Reshaping a minibinder against a DUF2383 domain-containing protein

The target is a DUF2383 domain-containing protein from Gammaproteobacteria.

Target sequence: MSETACFLHDLIQISRDGTEFYEEAARTVSDKKLSRVFTDMAKAKTTLADNLLVELKPGTKPGAKSIDLVSDVVQTYAGIGRGFKAVNSAHITAMEQSETQIQGSLQKVVMDRDNSFVIRVLAKQYVHTAENLKAELRSRKRSLA

Starting minibinder sequence: DEERKKIIREMIEDLKELLADEVLEFTKFKIKILKAYKKKDDGDDDDDKEVEELMEQLMEYREDLREAYEFLEKLNEELEKL

All structures and binding outcomes described here are computational predictions, and none comes from an assay.

The first design makes the replacements I7Y/L19R in the starting binder, which serves as the template until a design improves on it. Both sit in the binder's first helix, where I7 grazes target Q125 and L19 grazes target F117. Computed binding goes down sharply, and no reliable bound structure emerges. Either the added bulk or the new positive charge could be responsible.

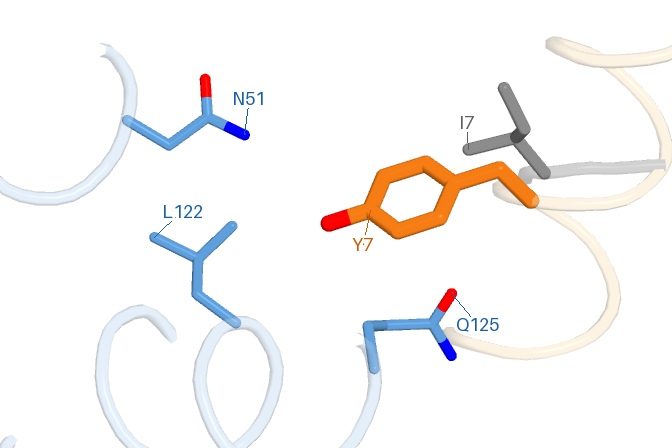
I7Y near target N51, L122 and Q125, overlaid on the template's pose, with the old side chain gray, the new one orange and target residues blue. The close-ups each come from a single predicted structure, whose polar contacts are dashed; only those that persist from model to model count as bonds in the text.

Next comes M11L/L15A/E22N/Y37R. In the template, M11 rests against target V121 and Q125, L15 against F117 and V121, and E22 touches target F117 while forming a salt bridge with R113. Binder Y37 has no lasting contact. The result is a poorer predicted binder. A15 keeps both partners, but L11 loses target V121, N22 only skims the surface, and binder D14 loses a hydrogen bond to target Q125. Giving up the salt bridge is one plausible cost.

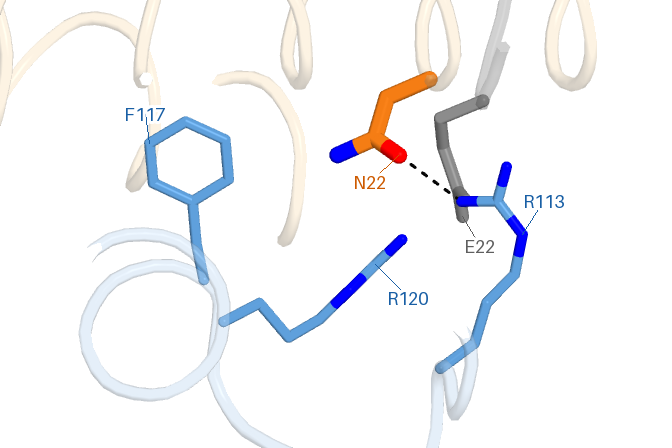
E22N beside target R113, F117 and R120.

M11F/A68L enlarges two hydrophobic side chains: M11, which meets target V121 and Q125, and A68, which meets target F117 from the second helix. This is a much poorer predicted binder, with no dependable placement on the target. The larger groups may crowd a closely fitting surface.

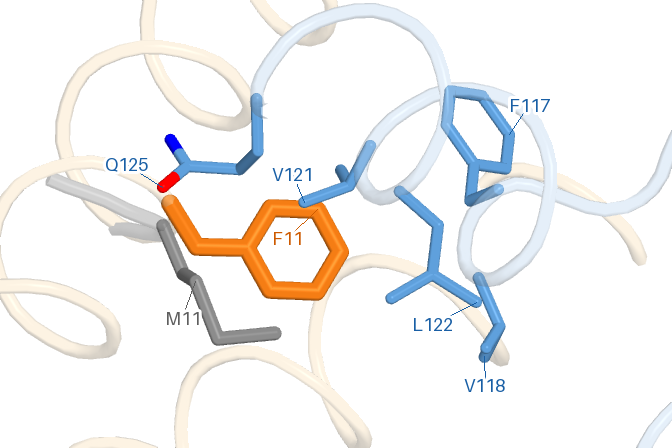
M11F overlaid on the template's pose, near target F117, V121 and Q125.

In D14E/E22N/V51L/F71Y, the original D14 lies against target K124 and hydrogen bonds to Q125 and H128. Binder E22 pairs with target R113, F71 covers target F117, V118 and V121, and binder V51 makes no stable contact. Computed binding falls steeply. The complex is too uncertain to interpret, though disturbing two polar attachment points at once could be costly.

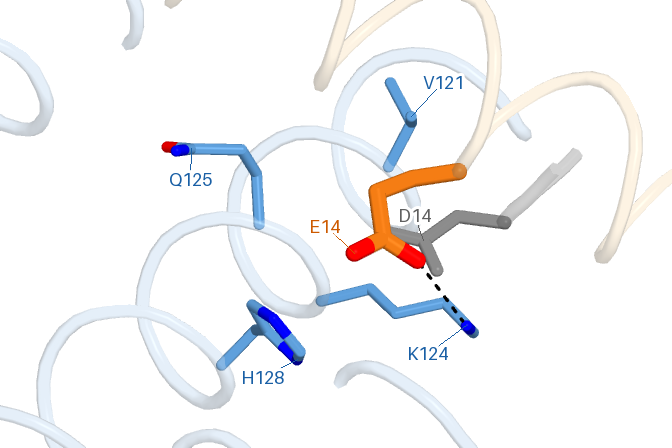
D14E among target V121, K124, Q125 and H128.

E3W/E17Q/Y61E/D64W alters both helices. E17 forms a salt bridge with target K124, Y61 leans on target R113, D64 brushes target R113 and F117, and binder E3 has no regular partner. Predicted binding is far poorer, again without a trustworthy structure. Removing acids near a basic stretch of the target may hurt, as may introducing two bulky tryptophans.

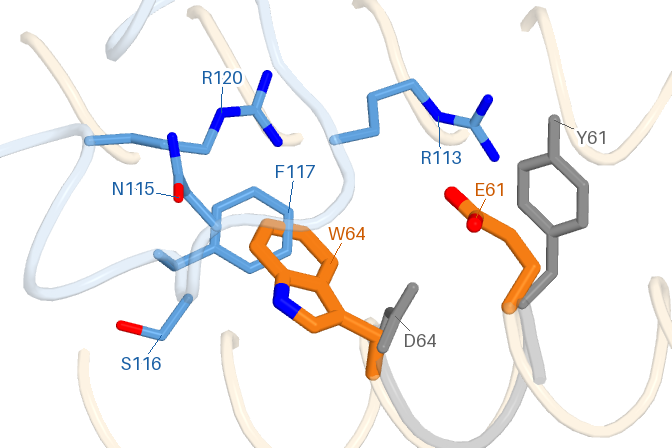
D64W and Y61E overlaid on the template's pose, near target R113, F117 and R120.

E10F/D14E/E17L/L19Y stays within the first helix. E10 has a backbone hydrogen bond with target Q125, D14 bonds to target Q125 and H128, E17 pairs with target K124, and L19 just reaches target F117. Computed binding goes down. F10 now lies across target K124, Q125 and H128, and E14 takes over the salt bridge to K124 as L17 disengages. Target R113 trades binder Y61 for D21 and E25. The new contacts apparently do not make up for those lost.

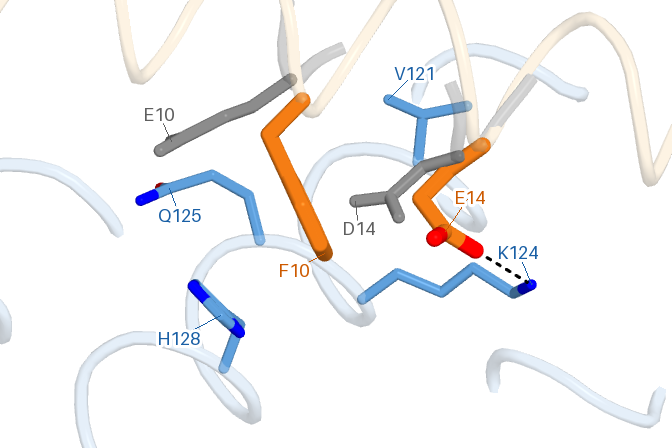
D14E and E10F facing target K124, Q125 and H128.

D14Q/L15A changes two neighbors, the aspartate that meets target K124, Q125 and H128 and the leucine on target F117 and V121. This design is a better predicted binder and becomes the template. Q14 lies along all three polar residues, while A15 keeps both hydrophobic partners. Binder L19 settles onto target F117 and E22 gains a salt bridge with target R120, although M11 and E22 each lose some packing. Glutamine's longer, neutral side chain may fit this surface better, and alanine may let the helix settle, but their contributions cannot be separated.

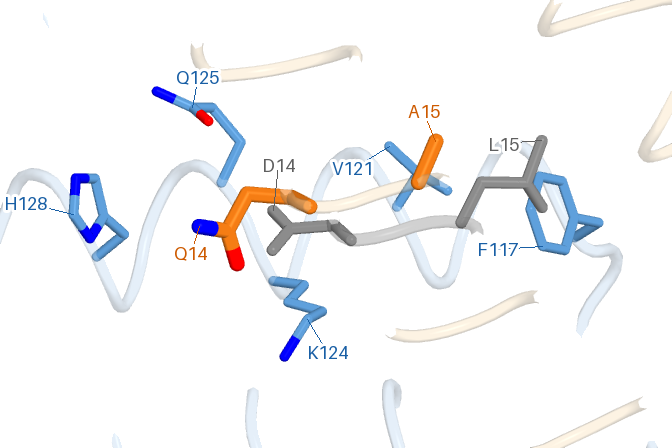
D14Q and L15A with target F117, V121, K124, Q125 and H128.

I7Y is then made alone, on a template where I7 has no persistent contact. Computed binding goes up, and the replacement is carried forward. Y7 reaches target T47 and Q125 and hydrogen bonds to N51, while binder M11 gains a backbone hydrogen bond with target Q125. A long ring tipped with a hydroxyl seems well suited to bridging this gap. The earlier loss with I7Y/L19R therefore probably reflects L19R or the different template.

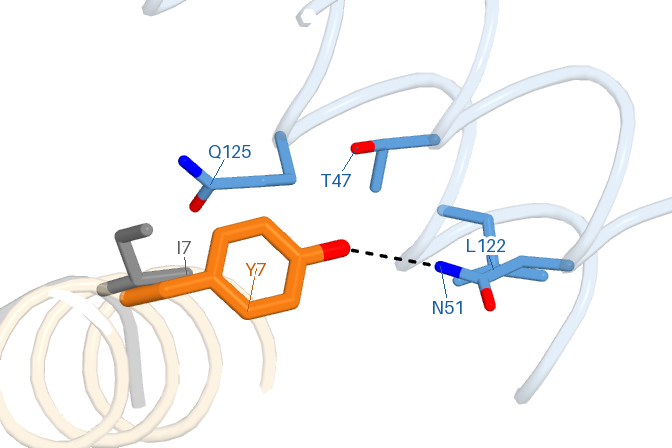
I7Y with target T47, N51, L122 and Q125.

E80A removes a charge near the end of the second helix, where E80 does not engage the target. Computed binding is essentially unchanged, and the template stays. A80 finds no partner either, which likely explains the indifference.

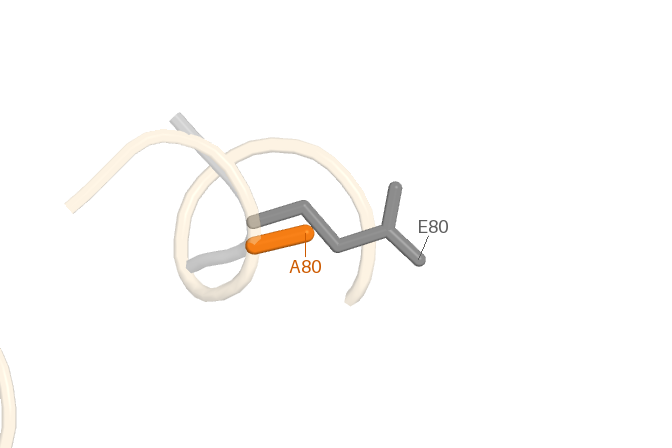
E80A, with no target residue near enough to draw.

A15S/L18F/E22D/F71L replaces three binder residues that share target F117, namely A15, L18 and F71, along with E22, the partner of target R120. It is a far poorer predicted binder. F18 spreads over more of the target and D22 pairs with target R113, but S15 loses target V121, and L71 loses both V118 and V121. Binder Q14 and E17 also give up some packing. Thinner coverage of the hydrophobic patch may outweigh the reach of the new ring.

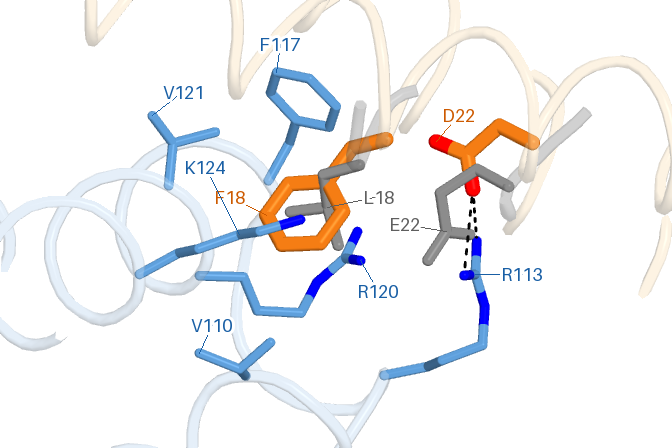
L18F and E22D near target V110, R113, F117 and R120.

With Q14N/E22Y, the outgoing residues are the glutamine along target K124, Q125 and H128 and the glutamate paired with target R120. Computed binding drops. N14 hydrogen bonds to target Q125 but no longer reaches H128, and Y22 lies on target F117 and R120 with a hydrogen bond in place of the salt bridge. Shorter reach, lost charge or both could account for the decline.

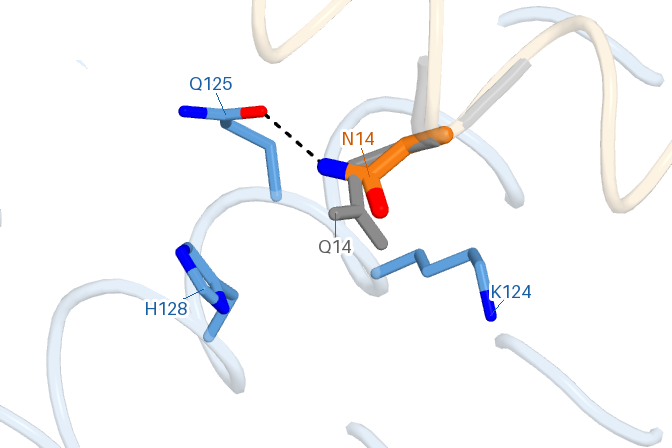
Q14N beside target K124, Q125 and H128.

E10F/Q14F/L18F/A68L puts large hydrophobic groups at four positions. Beforehand, E10 hydrogen bonds to target Q125, Q14 meets the polar cluster around it, and L18 and A68 both touch target F117. Computed binding goes down a long way, leaving no credible bound arrangement. The combined bulk may keep the surfaces apart, and phenylalanine cannot supply the hydrogen bonds of a polar side chain.

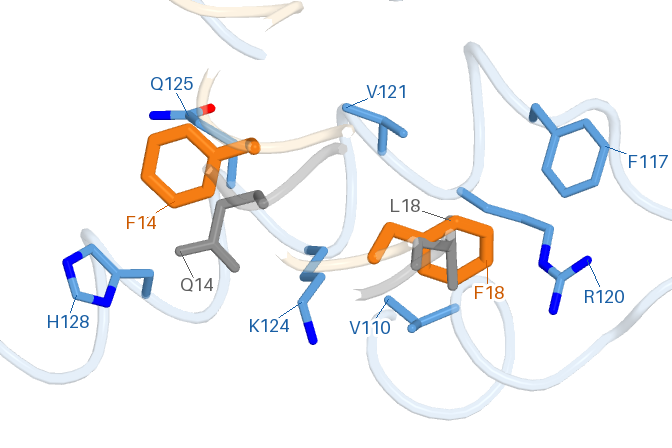
L18F and Q14F with target F117, R120, V121, K124 and H128.

Q57D introduces an acid in the second helix, at a position with no steady partner. The design is about as good a predicted binder as the template and is not adopted. D57 also stays out of the interface, so its charge probably has little to act on.

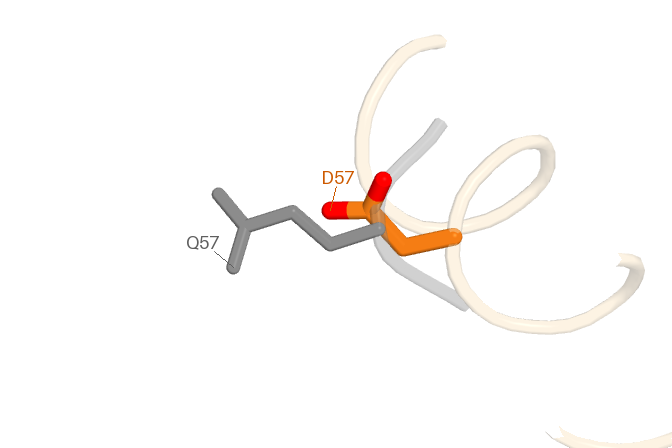
Q57D, with no target residue within drawing range.

In M11L/E60D/D64A/F71Y, the old M11 touches target V121 and has a backbone hydrogen bond with Q125, while F71 covers target F117, V118 and V121. Binder E60 and D64 lack lasting contacts. Computed binding rises, and all four replacements enter the template. L11 rests on target Q125, Y71 keeps the ring's three partners, and binder D60 and A64 remain unengaged. These contacts do not clearly explain the gain. M11L and F71Y each appeared earlier in a poorer design, a reminder that a group's result is no verdict on each member.

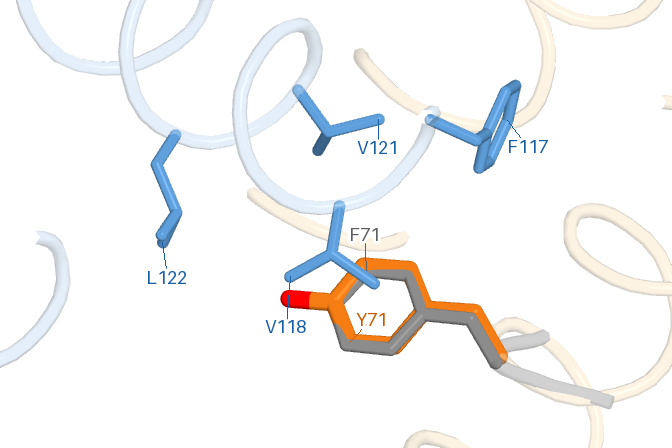
F71Y against target F117, V118, V121 and L122.

E10S/E25D shortens E10, which hydrogen bonds to target Q125, and E25, which lightly touches target R113. Computed binding holds about level, so the template is retained. S10 preserves the hydrogen bond, and D25 forms a salt bridge with target R113. That arginine already pairs with binder E22 in the template, so another acid may add little.

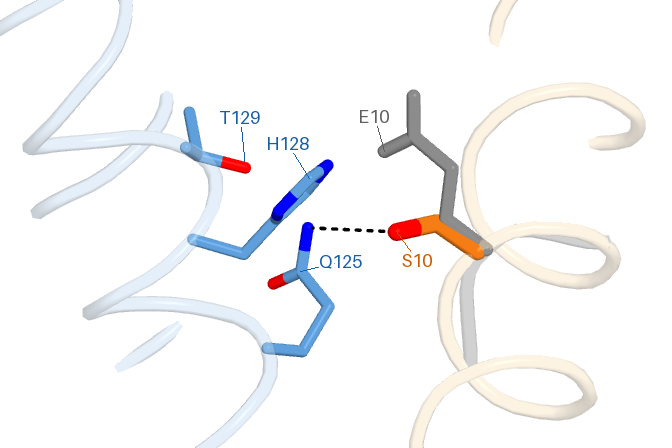
E10S near target Q125, H128 and T129.

E17M/L18Q/E22S/Y71L involves both charged and hydrophobic contacts. E17 pairs with target K124 and E22 with target R113 and R120, while L18 and Y71 both cover target F117 and V121. The outcome is a much poorer predicted binder that cannot be placed with confidence. Removing the salt bridges while making the hydrophobic face smaller and more polar is a likely cause.

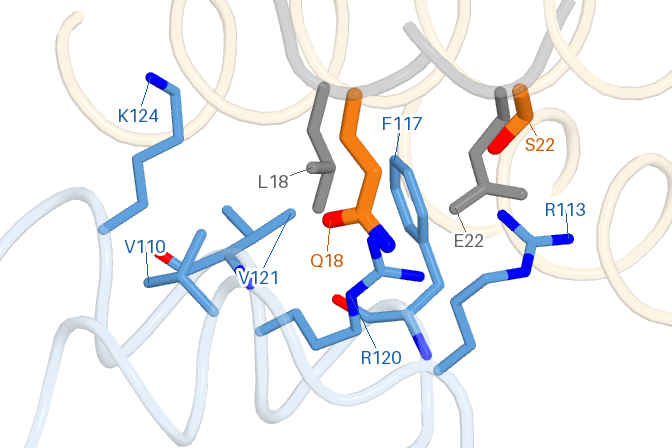
L18Q and E22S overlaid on the template's pose, near target R113, F117, R120 and V121.

E3Q/E10D/Q14E/E22F runs along the first helix. In the template, E3 pairs with target K43, E10 bonds to target Q125, Q14 spans target K124, Q125 and H128, and E22 holds both target arginines. Computed binding declines. E14 gains a salt bridge with target K124 but loses H128, binder Q3 and D10 scarcely reach their partners, and F22 has no stable contact. The new ion pair seems insufficient to offset these losses.

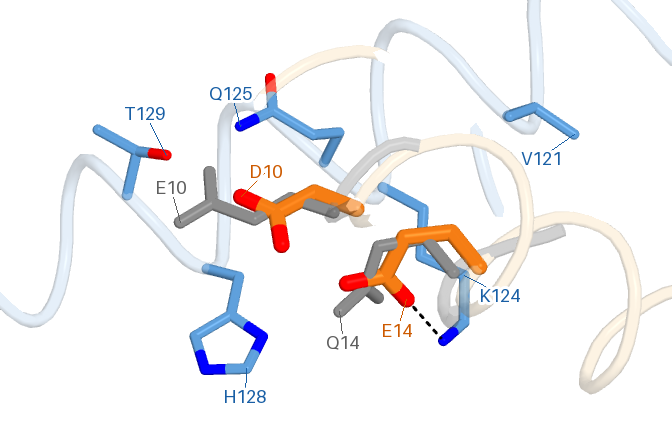
Q14E and E10D with target K124, Q125, H128 and T129.

E22F/Y61E/E67R/A68P replaces E22 and Y61, which both meet target R113, and E67 and A68, which both meet target F117. E67 also touches target S116 and hydrogen bonds to the backbone of F117. This is a poorer predicted binder. F22 and P68 contact target F117, but binder E61 and R67 disengage, and Q14 slips off target H128. The missing salt bridges and hydrogen bond probably matter, and proline may strain the second helix.

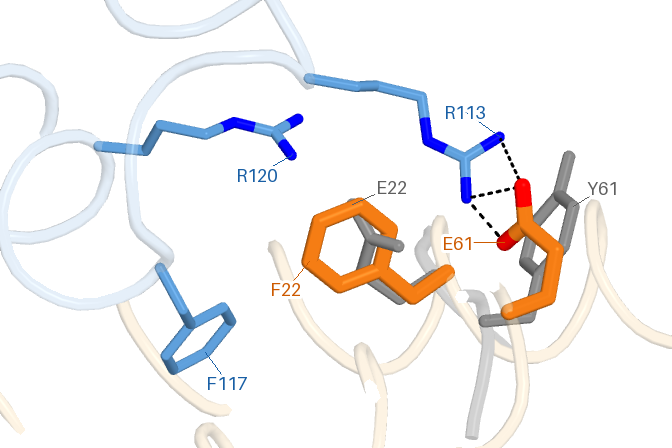
E22F and Y61E near target R113, F117 and R120.

The best design overall carries I7Y/M11L/D14Q/L15A/E60D/D64A/F71Y. It is a far better predicted binder than the start, and its interface is modelled with confidence.

Final sequence: DEERKKYIRELIEQAKELLADEVLEFTKFKIKILKAYKKKDDGDDDDDKEVEELMEQLMDYREALREAYEYLEKLNEELEKL

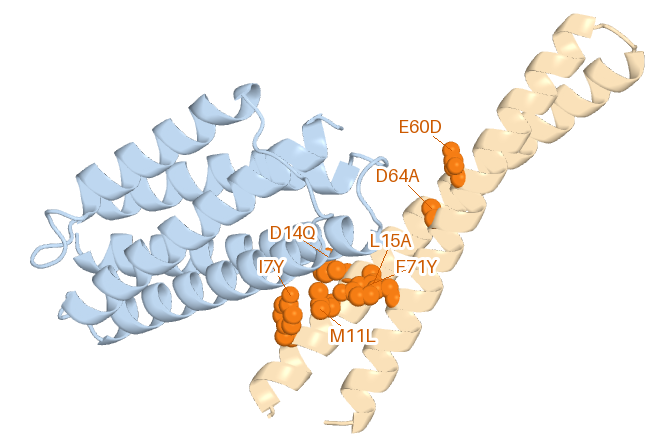
The whole final complex, with the target pale blue, the binder pale orange and side chains that differ from the start as orange spheres.

The predictions favor a binder that covers target F117, V118 and V121 with closely fitted side chains: alanine at binder positions 15 and 68, leucine at 18 and an aromatic ring at 71. Around target K124, Q125 and H128, they favor glutamine at binder position 14, accompanied by leucine at 11 and a hydrogen bonding residue such as glutamate or serine at 10. Tyrosine at 7 extends the interface to target T47 and N51 and is the only gain traced to a single replacement. At the edges, binder E3, E17 and E22 complement target K43, K124 and the R113 and R120 pair, respectively, while binder Y61 and E67 meet the target loop bearing R113 and S116.

The predictions disfavor adding several bulky groups at once, removing the acid at binder position 17 or 22, trading the ring at 71 for leucine, or replacing L18, Y61 or A68. These cautions come from combined replacements, so each is tentative on its own. Single changes away from the interface, at binder positions 57 and 80, leave computed binding about where it was.